Designing a nanobody against triosephosphate isomerase

The target is triosephosphate isomerase from Commensalibacter: MVKPIIIGNWKMNGLTQEADHIVSSLLAYAEKNKDLAPTVICPPFTQLYHIGKHLKNTPFELGAQDCHVAEKGAYTGNISAAMLNDIGVKYVILGHSERRSEYKESNALINQKATAAQNANILPVVCIGETKEERESGQYKEVLAEQLKGSLPEHFVGLVAYEPIWAIGTGVTATNEEIAEVILFIREKLVAQYGENGKKTLILYGGSVKPNNVKDIFATSELGGVLVGGVSLIPEDFLQLLTIAQDFT

The starting nanobody, numbered sequentially along its chain, is: EVQLLESGGGEVQPGGSLRLSCAASGFTSSDIEESWYRQAPGKQREWVSVIDDDGSTKYAESVKGRFTISRDNAKNTLYLQMSSLRAEDTAVYYCTSFTIGNRGYRIQNLYWGQGTLVTVKP

Every structure and binding outcome here comes from computation rather than measurement.

1. The first variant makes the binder swaps Asp52→Asn/Lys58→Arg in CDR2, where Asp52 forms a salt bridge with target Lys200 and Lys58 hydrogen-bonds to the target's Gln193 backbone. The pair is predicted to strengthen binding greatly, and this variant becomes the parent sequence. Asn52 hydrogen-bonds to target Asn197, while Arg58 bonds to the target's His155, Asn197 and Glu154 backbone and rests against its Tyr194. Arginine's broad, donor-rich head probably suits this cluster of acceptors, though neither swap is tested alone.

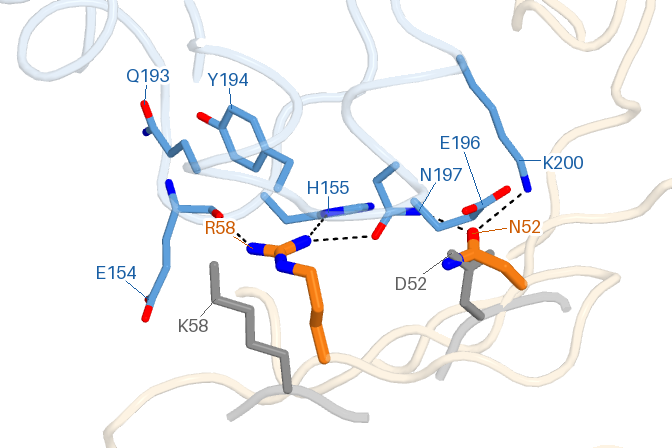
Asp52→Asn/Lys58→Arg near target Glu154, His155, Asn197 and Lys200, with old side chains gray, new ones orange and target residues blue. In every panel, a dashed line is a polar contact in that particular model; the discussion ignores those that don't recur across predictions.

2. Ser56→Lys/Arg106→Met changes a CDR2 serine that grazes target Glu196 and a CDR3 arginine that skims target Lys200, Thr201 and Leu202. This is predicted to weaken binding. Met106 settles against target Val2 and Leu202, Lys56 still only grazes Glu196, and binder Asp54 stops packing against that glutamate. These small shifts do not clearly explain the loss.

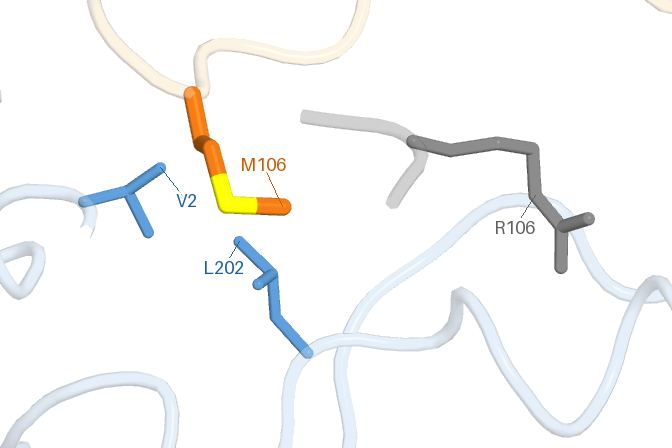
Arg106→Met beside target Val2 and Leu202, with the old binder laid onto the new pose.

3. Asn52→Tyr/Arg58→Phe puts aromatic rings in place of two side chains that hydrogen-bond to target Asn197. Binding is predicted to weaken sharply, and no reliable binding geometry emerges. Phenylalanine cannot supply arginine's hydrogen bonds, a plausible cause, although the bulkier tyrosine may contribute.

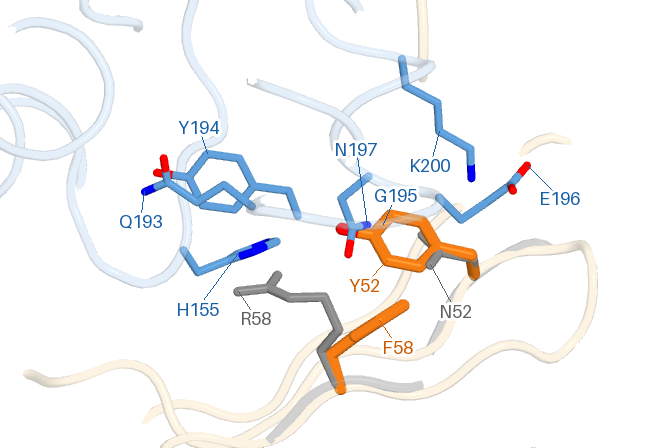
Asn52→Tyr/Arg58→Phe laid onto the parent's pose, near target His155, Tyr194 and Asn197.

4. In Asp54→His/Arg58→Leu/Arg103→Asn, the old Asp54 lies against the like-charged target Glu196, Arg58 holds its polar network, and Arg103 in CDR3 has no lasting partner. The combination is predicted to weaken binding greatly. The complex is too uncertain to assign contacts, but leucine's inability to replace the Arg58 bonds could outweigh any relief of charge repulsion.

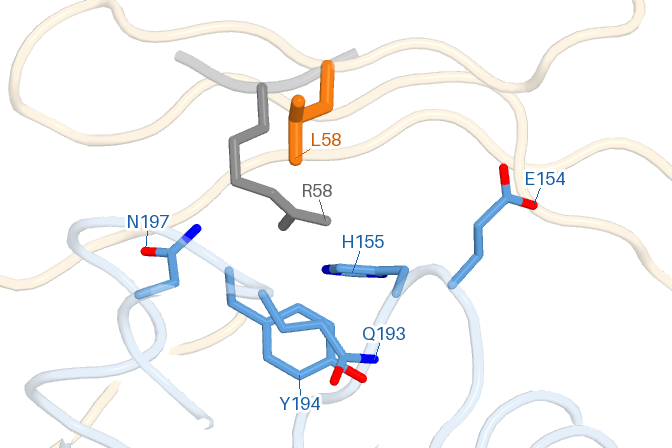
Arg58→Leu among target Glu154, His155, Tyr194 and Asn197.

5. Asn52→Asp/Phe98→Tyr restores the original aspartate where Asn52 bonds to target Asn197, and adds a hydroxyl to a CDR3 ring lying on target Leu123 and Val157. The variant is predicted to weaken binding. Asp52 regains its salt bridge to target Lys200 and bonds to the Asn197 backbone, but Tyr98 only brushes Val157. Lost hydrophobic packing is a likely cost, though the two effects cannot be separated.

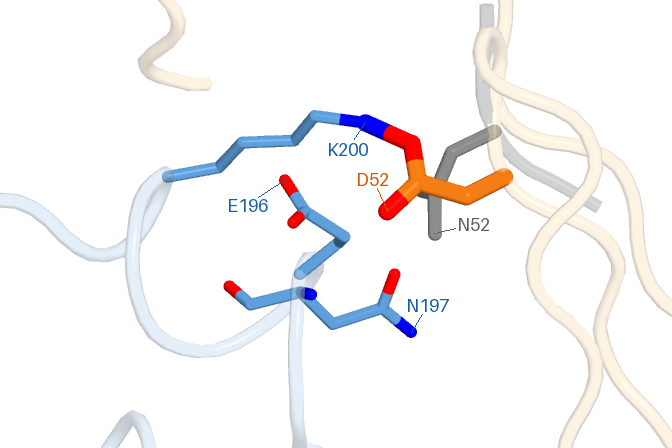
Asn52→Asp beside target Glu196, Asn197 and Lys200.

6. Next comes Ser56→Glu/Arg58→Gly, replacing the serine near target Glu196 and the arginine that reaches target Glu154, His155 and Asn197. It is predicted to weaken binding severely. Gly58 makes no stable contact, Glu56 brings negative charge against Glu196, and binder Asn52 loses its bond to Asn197. Missing hydrogen bonds and added repulsion probably both hurt.

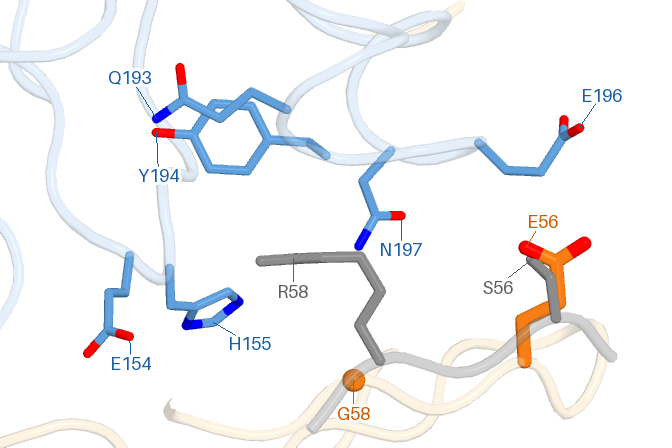
Ser56→Glu/Arg58→Gly near target His155, Glu196 and Asn197.

7. Arg58→Ile/Leu110→Asp alters the same networked arginine and a CDR3 leucine resting on target Asn121. Together the swaps are predicted to weaken binding greatly. Ile58 scarcely reaches target Tyr194 and Asn197, Asp110 has no steady partner, and binder Glu33 loses its bonds to target His155 and Asn197. Binder Arg106 picks up bonds to Asn197, apparently too little compensation.

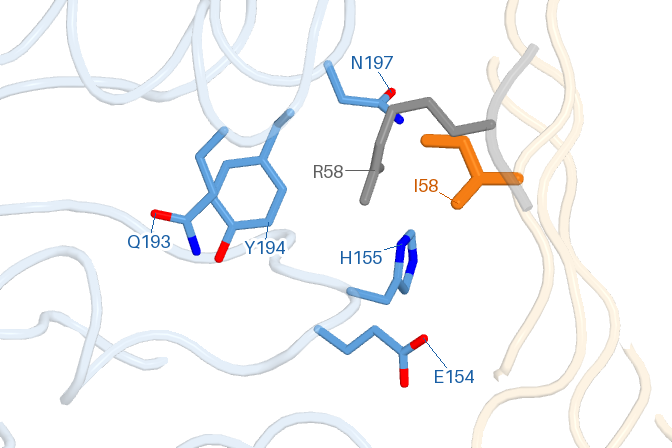
Arg58→Ile facing target His155, Tyr194 and Asn197.

8. Arg58→Phe/Phe98→His changes both the polar contact around target His155 and the nonpolar one at target Leu123 and Val157. A large weakening of binding is predicted, with no dependable placement of the nanobody. Each patch plausibly receives unsuitable chemistry: a nonpolar ring among hydrogen-bond partners, and a polar ring on a greasy surface.

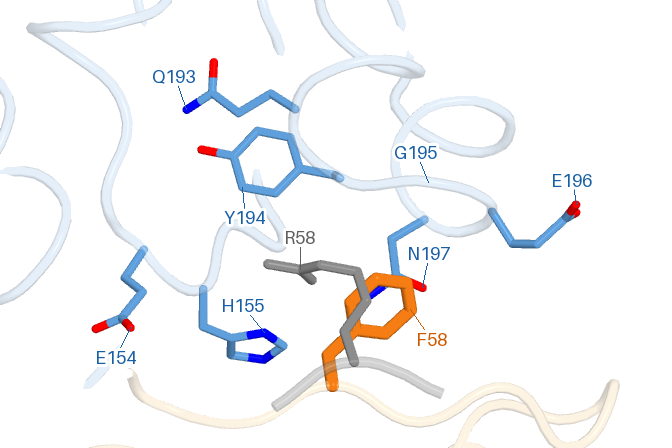
Arg58→Phe near target Glu154, His155, Tyr194 and Asn197.

9. Arg103→Phe/Tyr105→Met/Arg106→Gln rewrites a CDR3 stretch where only Arg106 keeps even a light contact, around target Leu202. Predicted binding is essentially unchanged, so the parent sequence stays. Phe103 remains unengaged, Met105 meets target Pro38, and Gln106 lies against target Val2, Leu202 and Gly224. Extra contacts evidently need not bring a gain.

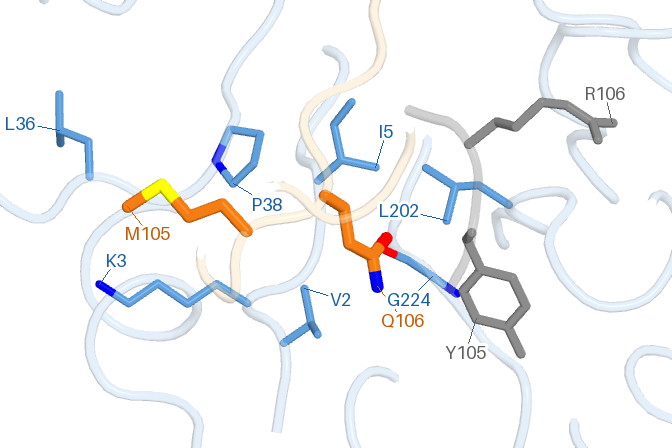
Tyr105→Met/Arg106→Gln near target Val2, Pro38 and Leu202, with the old binder laid onto the new pose.

10. Val50→Trp/Gly104→Leu enlarges a CDR2 valine that sits on target His155 and a CDR3 glycine with no regular partner. This is predicted to weaken binding sharply. Trp50 covers target His155 and Asn197, Leu104 just reaches target Lys3, and binder Arg58 loses its hydrogen bonds to the target. The large indole probably crowds the arginine out of position.

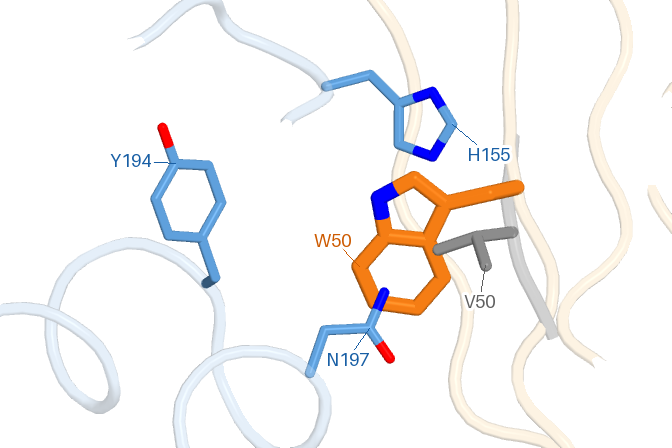
Val50→Trp beside target His155, Tyr194 and Asn197.

11. Asp54→His/Arg106→Ile removes the acid next to target Glu196 and the arginine skimming target Leu202. Binding is predicted to weaken. Ile106 packs against Leu202, but His54 disengages, binder Asn52 and Arg58 both lose their bonds to target Asn197, and Arg58 also loses its bond to target His155. Despite its charge, Asp54 may help position CDR2, although this pair does not isolate it.

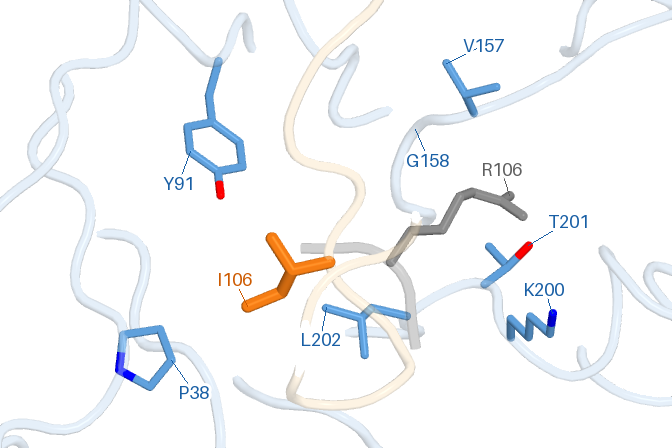
Arg106→Ile near target Lys200, Thr201 and Leu202.

12. Glu33→Asp/Ile100→Leu/Gln108→Pro spans two loops. In CDR1, Glu33 hydrogen-bonds to target His155 and Asn197; in CDR3, Ile100 touches target Lys200 and Gln108 touches target Leu123. The set is predicted to strengthen binding and is carried into the parent sequence. Asp33 keeps the Asn197 bond and forms a salt bridge with Lys200, Leu100 extends to target Leu202, and Pro108 nestles against target Tyr91, Leu123 and Leu202. Charge pairing, broader hydrophobic packing and a stiffer loop could each contribute.

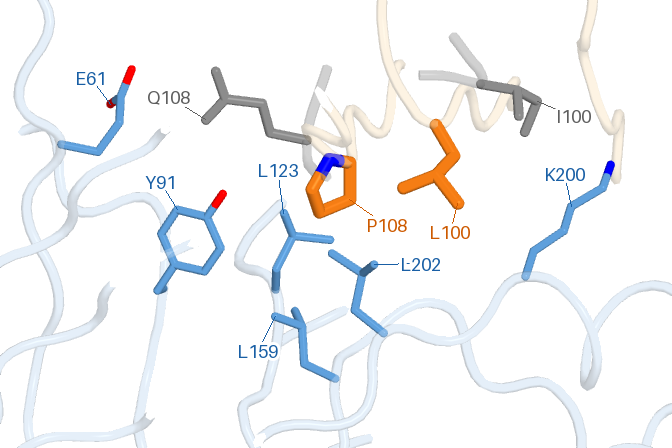
Ile100→Leu/Gln108→Pro among target Tyr91, Leu123, Lys200 and Leu202.

13. Arg58→Tyr/Gly104→Glu/Tyr105→Gly replaces the networked arginine and two residues that engage in the new parent: Gly104 pairs backbone to backbone with target Lys3, while Tyr105 bonds to target Asp35 and the Leu36 backbone and leans on Pro38. The swaps are predicted to weaken binding greatly, leaving no trustworthy arrangement to inspect. Disturbing CDR2 and CDR3 contacts at once is the likely reason.

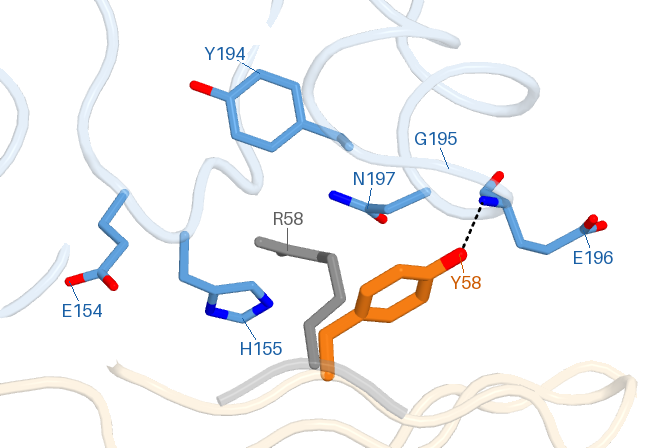
Arg58→Tyr near target Glu154, His155, Tyr194 and Asn197.

14. Leu100→Phe/Arg106→His changes two residues that share target Leu202, with Leu100 also touching target Lys200 and Arg106 target Val2. The pair is predicted to weaken binding. Phe100 keeps only Lys200 and His106 only Leu202, while binder Pro108 slips off Leu202 and binder Asp33 and Arg45 lose hydrogen bonds. The rigid rings may fit this shared surface less well.

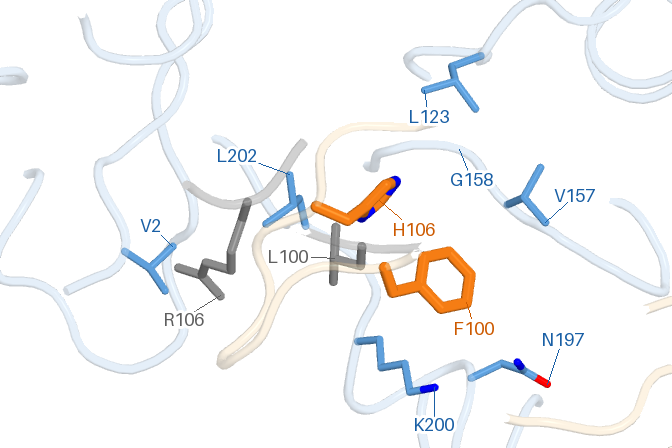
Leu100→Phe/Arg106→His beside target Val2, Lys200 and Leu202.

15. Gly104→Ile/Ile107→Arg acts on the glycine paired with target Lys3 and an isoleucine lying on target Pro38. This variant is predicted to strengthen binding and becomes the parent sequence. Ile104 keeps the backbone bond and adds packing against Lys3. Arg107 retains Pro38 while bonding to the target's Leu36 backbone, and binder Tyr105 gains a bond to target Gln246. The benefit probably comes from adding interactions while preserving existing ones, though neither swap can claim it alone.

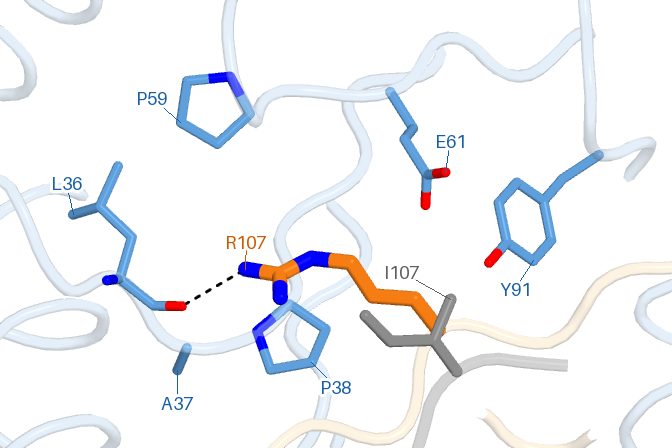
Ile107→Arg near target Leu36, Ala37 and Pro38.

16. Arg106→Asn/Pro108→Gln replaces an arginine resting on target Leu202 and a proline that covers target Leu123 and Leu202 and bonds through its backbone to target Lys90. Binding is predicted to weaken greatly. Asn106 gains bonds to the target's Lys3 and Gly224 backbones, and Gln108 trades Leu123 for target Leu159. Meanwhile binder Leu100 leaves Leu202, and binder Tyr105 and Arg107 lose their newly gained bonds. Without proline's constraint the loop may rearrange, though Asn106 could also pull it aside.

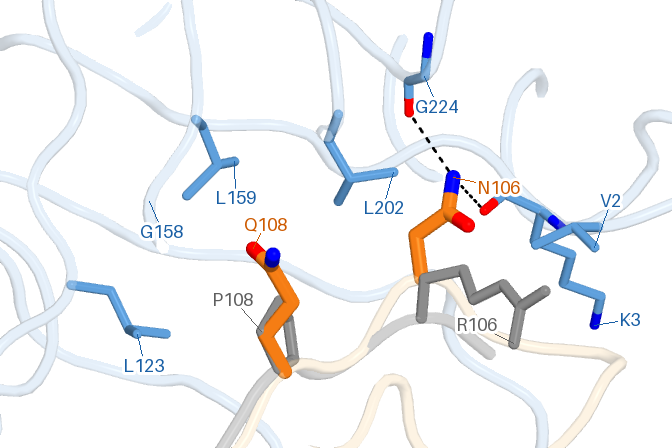
Arg106→Asn/Pro108→Gln among target Lys3, Leu123, Leu159 and Leu202.

The best design overall is variant 15, predicted to bind far more strongly than the start: EVQLLESGGGEVQPGGSLRLSCAASGFTSSDIDESWYRQAPGKQREWVSVINDDGSTRYAESVKGRFTISRDNAKNTLYLQMSSLRAEDTAVYYCTSFTLGNRIYRRPNLYWGQGTLVTVKP

It carries Glu33→Asp/Asp52→Asn/Lys58→Arg/Ile100→Leu/Gly104→Ile/Ile107→Arg/Gln108→Pro, and its interface is modelled with confidence.

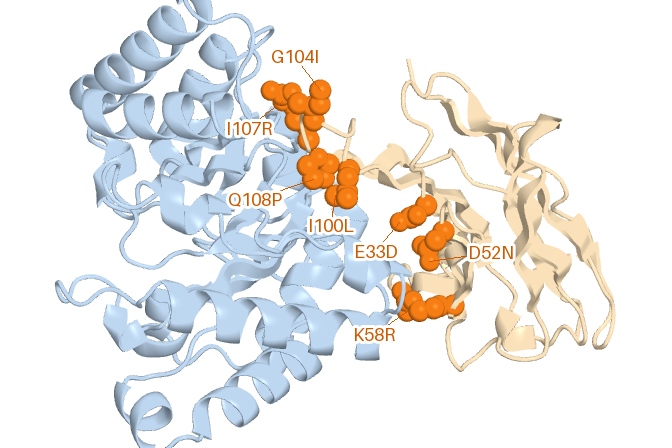
The final complex, with the target pale blue, the binder pale orange and side chains that differ from the start as orange spheres.

Against this target, the predictions most consistently favor arginine at binder position 58, donating hydrogen bonds around target Glu154, His155, Tyr194 and Asn197. Every variant replacing it fares far worse, although each includes other swaps. Nearby, they favor a compact Val50, a hydrogen-bonding Asn52, and aspartates at binder positions 33 and 53 to pair with target Lys200.

In CDR3, the favored pattern is nonpolar packing by Phe98, Leu100 and Pro108 across target Val157, Leu202 and Leu123. Binder Ile104, Tyr105 and Arg107 extend the interface with both packing and hydrogen bonds around target Lys3, Leu36, Pro38 and Gln246.

The predictions argue against a bulky ring at binder position 50, more polar rings at 98, and another acid facing target Glu196, all on the evidence of combined swaps. They also discourage gaining a local contact at the expense of neighboring hydrogen bonds, especially those of Arg58.